# Nanobody substitutions against a Veg family protein

Our target is a Veg family protein from a Lachnospiraceae bacterium.

Target sequence: MRQPANMCRIYNLILNNIGKRVTVRENRGRNRYDTSEGIITEMHPYVFCVKVEGDFPETSKEVSYSYTDVLIKDVELRF

Starting nanobody, numbered sequentially rather than by an antibody scheme: DVQLQESGGGLVQAGGSLRLSCAASGSIRDLQAIGWWRQAPGKEREFVARITSTGDTLLADSVKGRFTISIDSAENTLALQMNRLKPEDTAVYYCFAVKYSSYWGQGTQVTVSS

Structure prediction before any mutation:
């Protein structure tokens, strides 16, 4: 069983990049993808938070993503 | 839960230096990361610096070369040495830590006068 090691690798990736800019690409299904820019702000046992930039500075919002969604590539991160 | 308490904030003239400290409940060695964010009036919280459990450090571009982040294992404290301070460094500085979850201190005010 190697499932915990893969999740641990993703958790450590997020941890090592707290404070860095990140590009987040979300699979919305049916070949649709949303791409956002943000900064990793918080971590929790199963999710992490990104302050995602809107079109204007006042439209920034906090978004949570699960480590599982990164593992299955429903959420892709580029640093 | 991790409890964090900042100290060392104050008023300083531009070009001056200030040293912030953050005391943590429990051993800092047990934290996955520890560091600083800041928030200026009317602005969103901004990343400043952090250290991970392996000793890896990261500073924001706006403070590189002026700020140094370190851990004093004997005192079990995190420190932020701030040199060549500018008025734009004026903010509330928050200590933060990660131990599976994120934890935040109450903040300490730093004011840099021109």
């Amino acid at each position: 069983m190697r499932q915990p090691a893969n999740m641990c690798r993703i958790y450590n990736l997020i941890l090592n990049n707290i404070g860095k800019r990140v590009t987040v690409r979300e699979n919305r299904g049916r070949n649709r993808y949303d791409t956002s820019e943000g900064i990793i702000t918080e971590m929790h046992p199963y999710v992490f938070c990104v302050k995602v930039e809107g079109d204007f500075p006042e439209t920034s919002k906090e978004v949570s993503y699960s480590y599982t969604d990164v593992l299955i590539k429903d959420v892709e991160l580029r640093f | 839960d991790v409890q964090l308490q900042e100290s060392g904030g104050g008023l300083v003239q531009a070009g001056g230096s200030l040293r912030l400290s953050c005391a943590a409940s429990g051993s800092i060695r047990d934290l996955q990361a520890i560091g600083w964010w800041r928030q200026a009036p009317g602005k969103e919280r901004e990343f400043v610096a952090r250290i991970t459990s392996t000793g890896d450090t990261l500073l924001a571009d706006s403070v590189k070369g002026r700020f140094t982040i370190s851990i004093d294992s004997a005192e079990n404290t995190l420190a932020l040495q701030m040199n060549r301070l500018k008025p734009e460094d004026t903010a509330v500085y928050y200590c933060f830590a990660v131990k599976y979850s994120s934890y935040w201190g109450q903040g300490t005010q730093v004011t840099v006068s021109s």

Every structure and binding effect we discuss is a computed prediction, and none is an experimental measurement.

## CDR3 and the neighbouring loops

We begin in the nanobody's CDR3, with F to R at position 96 and Y to F at position 100. This candidate is predicted to impair binding severely. In the starting design, our baseline, F96 rests against target I18, while Y100 only grazes target Y11, M43, H44 and P45. After the substitutions, the nanobody cannot be placed reliably on the target. Putting a charge against hydrophobic I18 is a plausible cause, although we cannot separate the two changes.

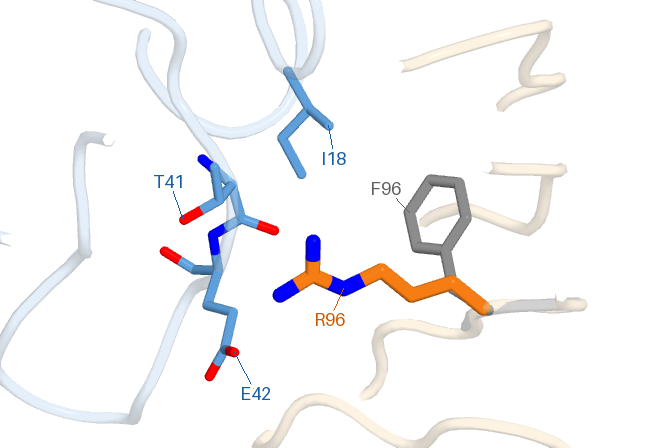
F to R at position 96 is overlaid on the baseline pose near target I18, T41 and E42, with the old side chain gray, the new one orange and target residues blue. In every panel, a dashed line is a polar contact in that particular model; a bond that most other predictions lack is treated as absent in the text.

Next, take S to R at position 102, also in CDR3. The result is a large predicted loss. S102 lies against target E42 and hydrogen-bonds to the backbone of target M43, through both its own backbone and its hydroxyl. You might expect arginine to pair with the glutamate, but no convincing complex emerges. The main chains probably run too close here to accommodate such a long side chain.

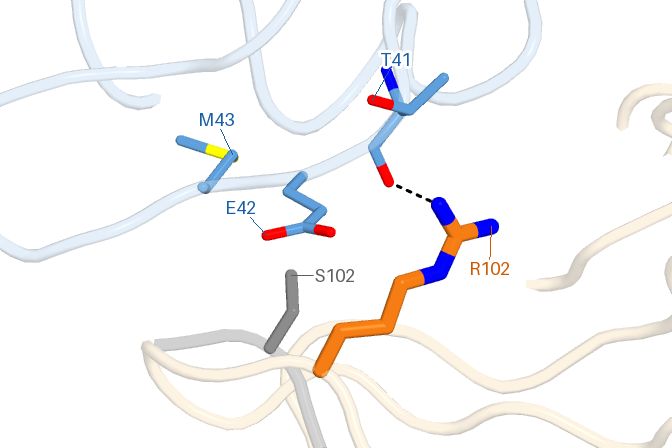
S to R at position 102 is shown with target T41, E42 and M43.

Now we involve all three loops: Q to L at position 32 in CDR1, T to I at positions 52 and 57 in CDR2, and Y to G at position 100. Together they are predicted to be roughly neutral, and the baseline stays. L32 gives up the glutamine's hydrogen bond to target Y11 and most of its packing. I52 settles against target L15 and N16, G100 bonds backbone to backbone with target M43, and position 57 still has no lasting contact.

The pose also shifts. Binder A33 reaches target I18, but binder W37, R45 and V98 lose contacts with target T41, K51 and L15, respectively. The gains and losses appear to cancel.

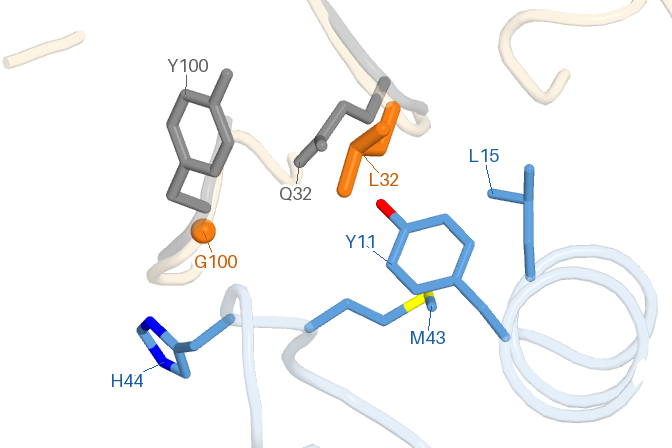
Q to L at position 32 and Y to G at position 100 appear near target Y11, L15, M43 and H44, with the old binder overlaid on the new pose.

## CDR2 and CDR3 around the target helix

Consider L to F at position 58, in CDR2. This is predicted to improve binding, and it becomes the baseline. Both side chains lean on target K20, whose hydrocarbon stem offers a surface for nonpolar groups. Elsewhere, binder Y100 gains a backbone hydrogen bond to target Y11, while binder R50 comes close to the like charge of K20. The ring may cover the lysine better, but the contacts alone do not settle why it helps.

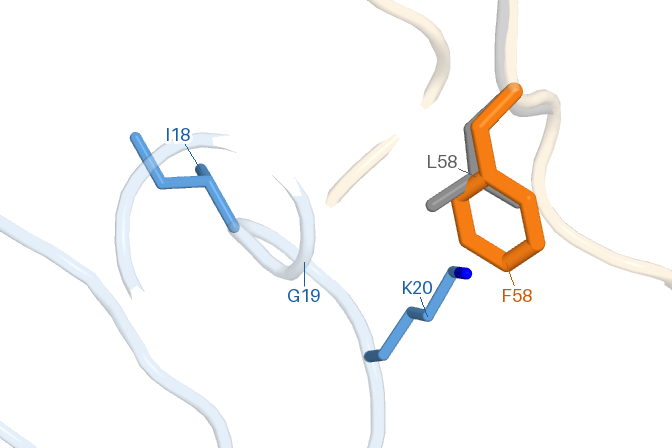
L to F at position 58 is shown beside target I18, G19 and K20.

Back in CDR3, we have Y to N at position 100 and S to A at position 101. The pair comes out far behind in the prediction. N100 lacks the backbone hydrogen bond to target Y11, and position 101 skims target M43, H44 and P45 as before. Framework R45 even gains a salt bridge to target E62. These modest changes do not explain so large a loss.

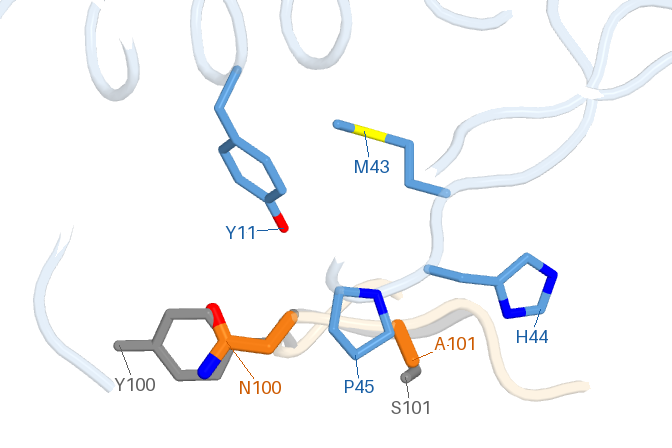
Y to N at position 100 and S to A at position 101 are shown with target Y11, M43, H44 and P45.

The next candidate combines R to Y at position 50 and F to W at position 58 in CDR2 with F to L at position 96 and S to R at position 101 in CDR3. It is predicted to be strongly deleterious. In the baseline, R50 hydrogen-bonds to the backbone of target N16, F58 and F96 cover target K20 and I18, and S101 is peripheral. The candidate has no dependable pose, and with several contacting residues replaced at once, we cannot blame any single one.

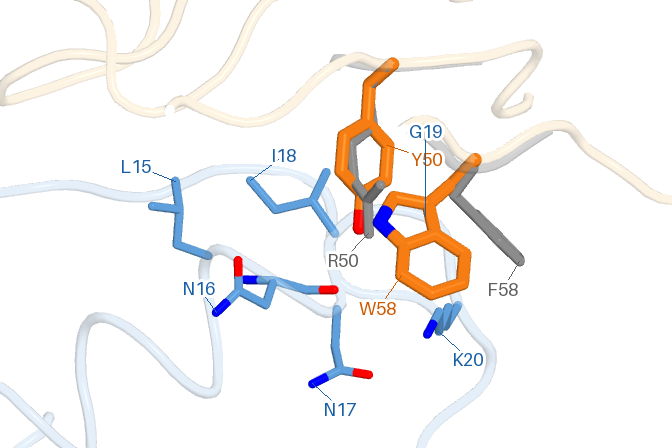
R to Y at position 50 and F to W at position 58 are overlaid on the baseline pose beside target residues L15 through K20.

What about R to K at position 50 alone? It is inferior by the computed score. K50 hydrogen-bonds to the backbone of target L15 and I18 as well as N16, and framework W37 gains contact with target G19. However, binder F58 loses its packing against target K20, which may be the cost. Notice that keeping the charge and adding hydrogen bonds does not guarantee a better design.

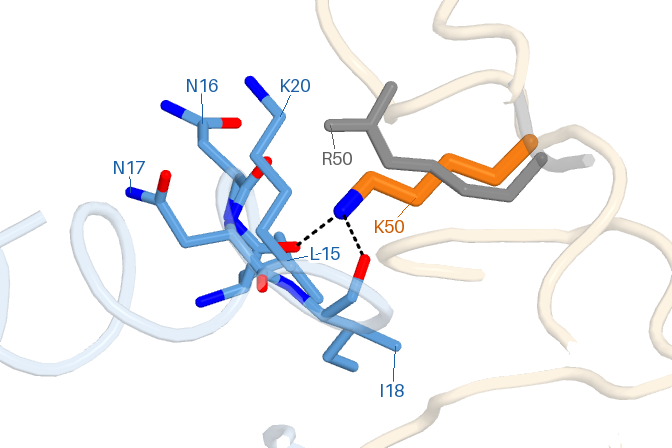
R to K at position 50 is shown among target L15, N16, N17, I18 and K20.

Now take A to L at position 33 in CDR1, R to G at position 50, F to H at position 96 and Y to W at position 100. We get a large predicted loss, with no trustworthy placement of the nanobody. Glycine removes the side chain that bonded to target N16, and histidine is a more polar partner for target I18. Bulk also grows where A33 brushed target L15 and where Y100 bonded to target Y11. Any of these could contribute.

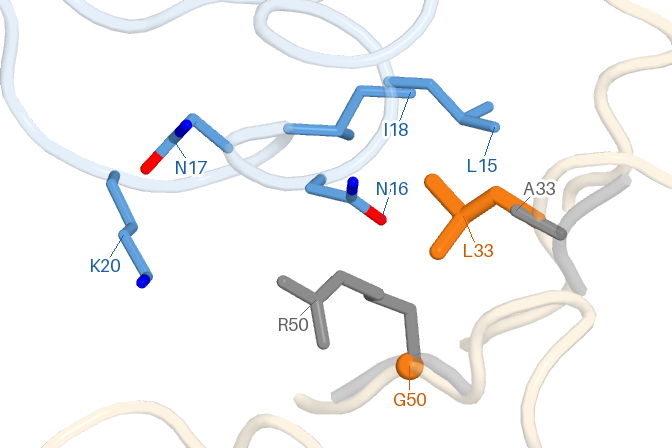
R to G at position 50 and A to L at position 33 are overlaid on the baseline pose near target L15, N16, I18 and K20.

Another candidate brings S to N at position 53 in CDR2, F to L at position 58, V to I at position 98 in CDR3 and Y to A at position 100. It comes out ahead in the prediction, and all four substitutions enter the baseline. I98 keeps the valine's contacts with target L15 and M43 and extends to I18. The restored L58 lies against target G19 and K20. A100 loses the backbone bond to target Y11, and position 53 has no steady partner before or after.

In the framework, W37 meets target I39 and R45 forms a salt bridge with target E62. Binder R50 also no longer sits close to the charge of target K20. Fuller hydrophobic packing by I98 is an attractive explanation, but the credit belongs to the set.

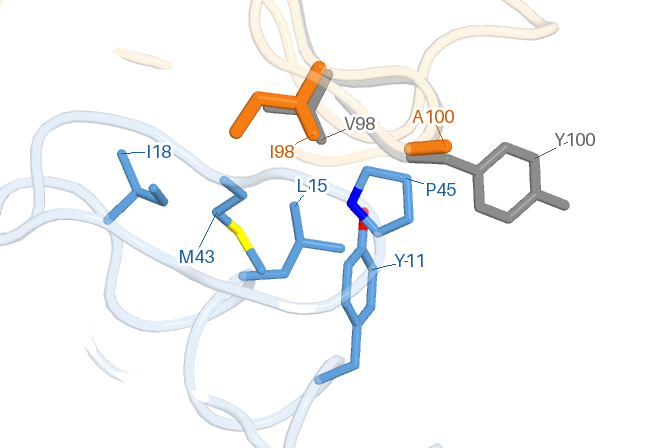
V to I at position 98 and Y to A at position 100 are shown with target Y11, L15, I18, M43 and P45.

## Position 58 and CDR1

From this baseline we try L to Q at position 58. It is predicted to impair binding. Glutamine still reaches target K20 but lets go of G19. Binder W37 trades target I39 for G19, and hydrogen bonds vanish between binder R45 and target K51 and between binder R50 and target I18. A polar amide seems to suit this spot less well than leucine or phenylalanine.

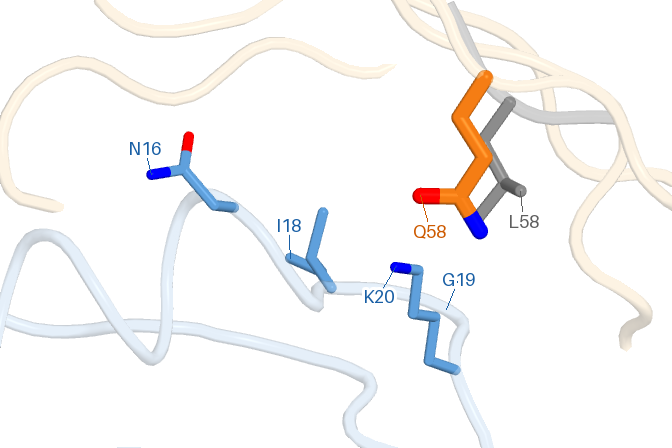
L to Q at position 58 is shown near target N16, I18, G19 and K20.

In CDR1, we pair Q to W at position 32 with A to Y at position 33. This candidate falls far behind in the prediction. Q32 had hydrogen-bonded to target Y11 and nestled against Y11 and L15, with A33 just brushing L15. With both aromatics present, no credible bound arrangement is found, perhaps because they crowd the target helix.

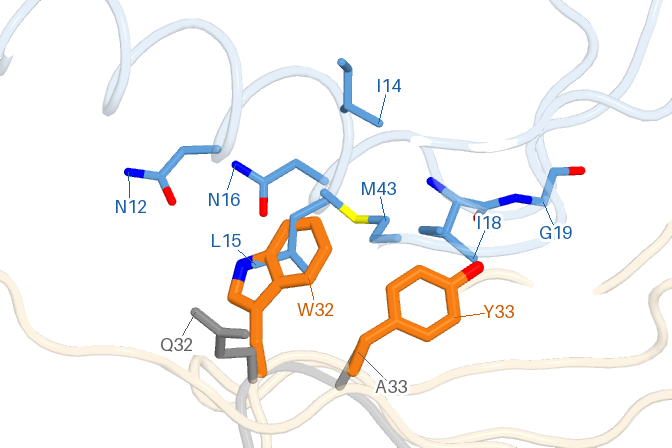
Q to W at position 32 and A to Y at position 33 are overlaid on the baseline pose near target N12, L15, N16, I18 and M43.

Then comes L to P at position 58, which is predicted to be highly deleterious. Leucine's packing against target G19 and K20 disappears, and proline makes no lasting contact in its place. Binder W37 and R50 pick up contacts nearby, but binder I98 loses target M43. Proline probably lacks the reach, and it may also distort the nanobody's backbone.

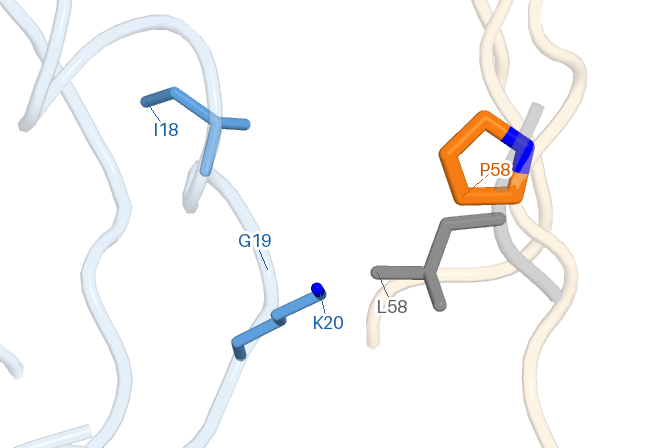
L to P at position 58 is shown beside target I18, G19 and K20.

## The target's helix and its strand at E42 and M43

Our next pair is R to H at position 50 and S to K at position 102. The predicted loss is large. In the baseline, R50 bonds to the backbone of target N16 and I18, and S102 to that of target M43. The candidate gives no reliable complex to inspect. Histidine may be too short, and lysine recalls the long, positive arginine tried at 102, so either substitution could be responsible.

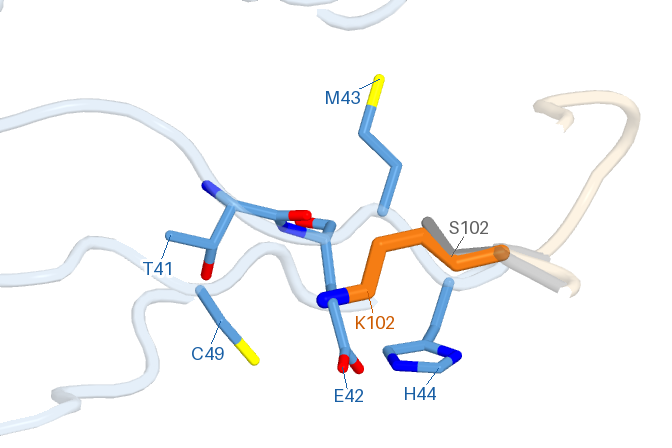
S to K at position 102 is overlaid on the baseline pose near target T41, E42, M43, H44 and C49.

Now consider A to V at position 33 and S to T at position 102. These are predicted to be beneficial, and both join the baseline. V33 sits against target L15, which alanine hardly reached. T102 preserves the serine's packing against target E42 and its hydrogen bonds to M43, while binder A100 gains a backbone bond to target Y11. Each side chain grows a little and keeps its character, which may fill space without crowding.

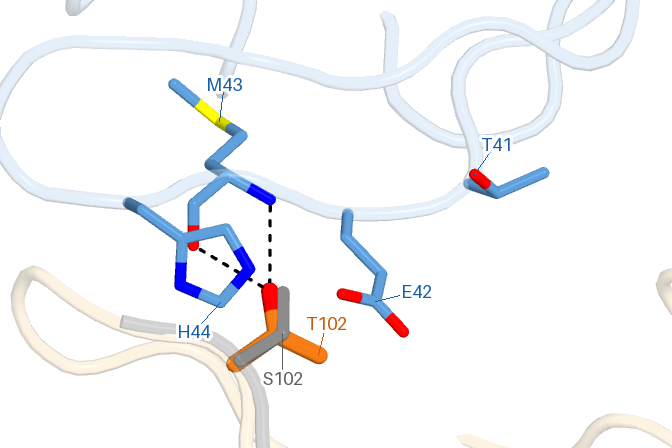
S to T at position 102 is shown with target T41, E42, M43 and H44.

We follow with R to D at position 50 and A to L at position 100. This candidate is far inferior by the computed score, and its placement is uncertain. Aspartate cannot donate the hydrogen bonds that R50 gives to target N16 and I18, and its charge should be unwelcome near backbone carbonyls at the end of a helix. Leucine might also disturb the backbone bond from A100 to target Y11.

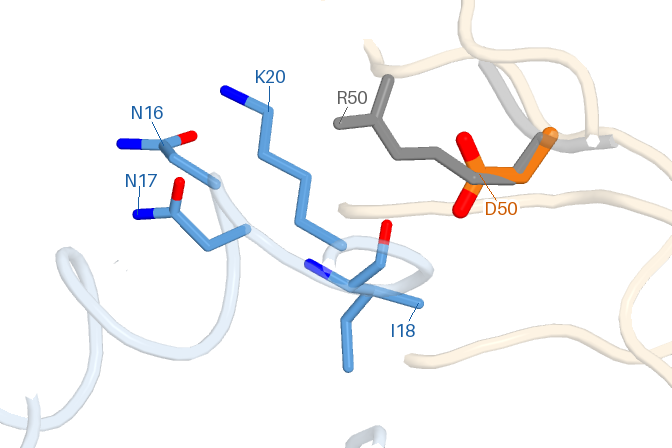
R to D at position 50 is overlaid on the baseline pose near target N16, N17, I18 and K20.

Take T to I at position 52 with T to S at position 102. The pair comes out about level in the prediction, so the baseline stands. I52 meets target N16, where threonine had no steady contact, and S102 engages target E42 and M43 just as T102 does. Binder V33 gains target I18, while binder R45 loses a salt bridge to target E42. Either small hydroxyl residue seems acceptable at 102, though opposing effects could be hidden here.

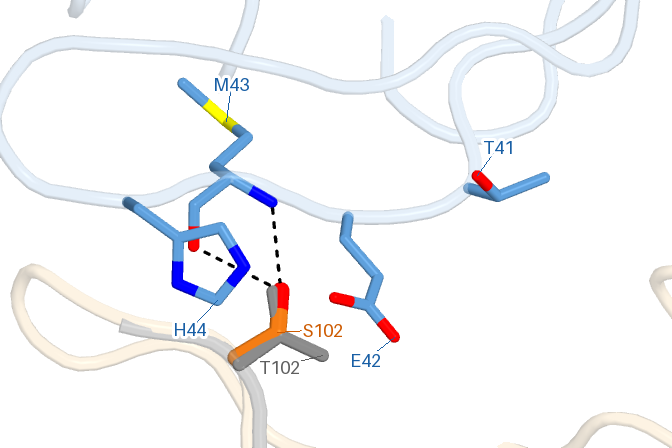
T to S at position 102 is shown with target T41, E42, M43 and H44.

## The whole interface

The best design overall carries A to V at position 33, S to N at position 53, V to I at position 98, Y to A at position 100 and S to T at position 102. It comes out far ahead of the start in the prediction, and its interface is modelled with confidence.

Final sequence: DVQLQESGGGLVQAGGSLRLSCAASGSIRDLQVIGWWRQAPGKEREFVARITNTGDTLLADSVKGRFTISIDSAENTLALQMNRLKPEDTAVYYCFAIKASTYWGQGTQVTVSS

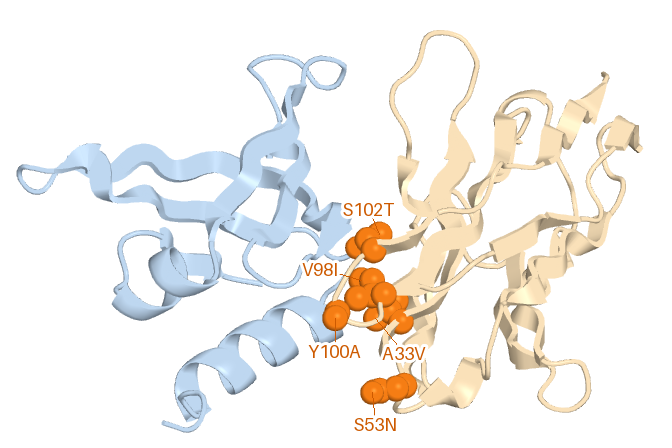
The final complex is shown with the target pale blue, the binder pale orange and the side chains that differ from the start as orange spheres.

So what does this target want? The predictions favor hydrophobic cover for target L15, I18 and M43, supplied by binder V33, F96 and I98, with leucine or phenylalanine at 58 against target K20. Around that patch they favor hydrogen bonds: arginine at 50 to the backbone of target N16 and I18, serine or threonine at 102 to the backbone of target M43, and Q32 and the backbone of position 100 to target Y11. Alanine suffices at 100 in this setting.

The framework takes part too, although none of its residues is varied here. Its aromatic W37, F47 and W104 lie along target I39, T41 and E42, and its R45 pairs with target E42 and E62.

The predictions disfavor a long, positive side chain at 102, glutamine or proline at 58, and even the conservative lysine at 50. Less certainly, since the evidence comes from combined substitutions, they also disfavor replacing F96 or putting large aromatics at 32 and 33. They favor modest growth over the hydrophobic patch, with the hydrogen bonds to the target's backbone kept intact.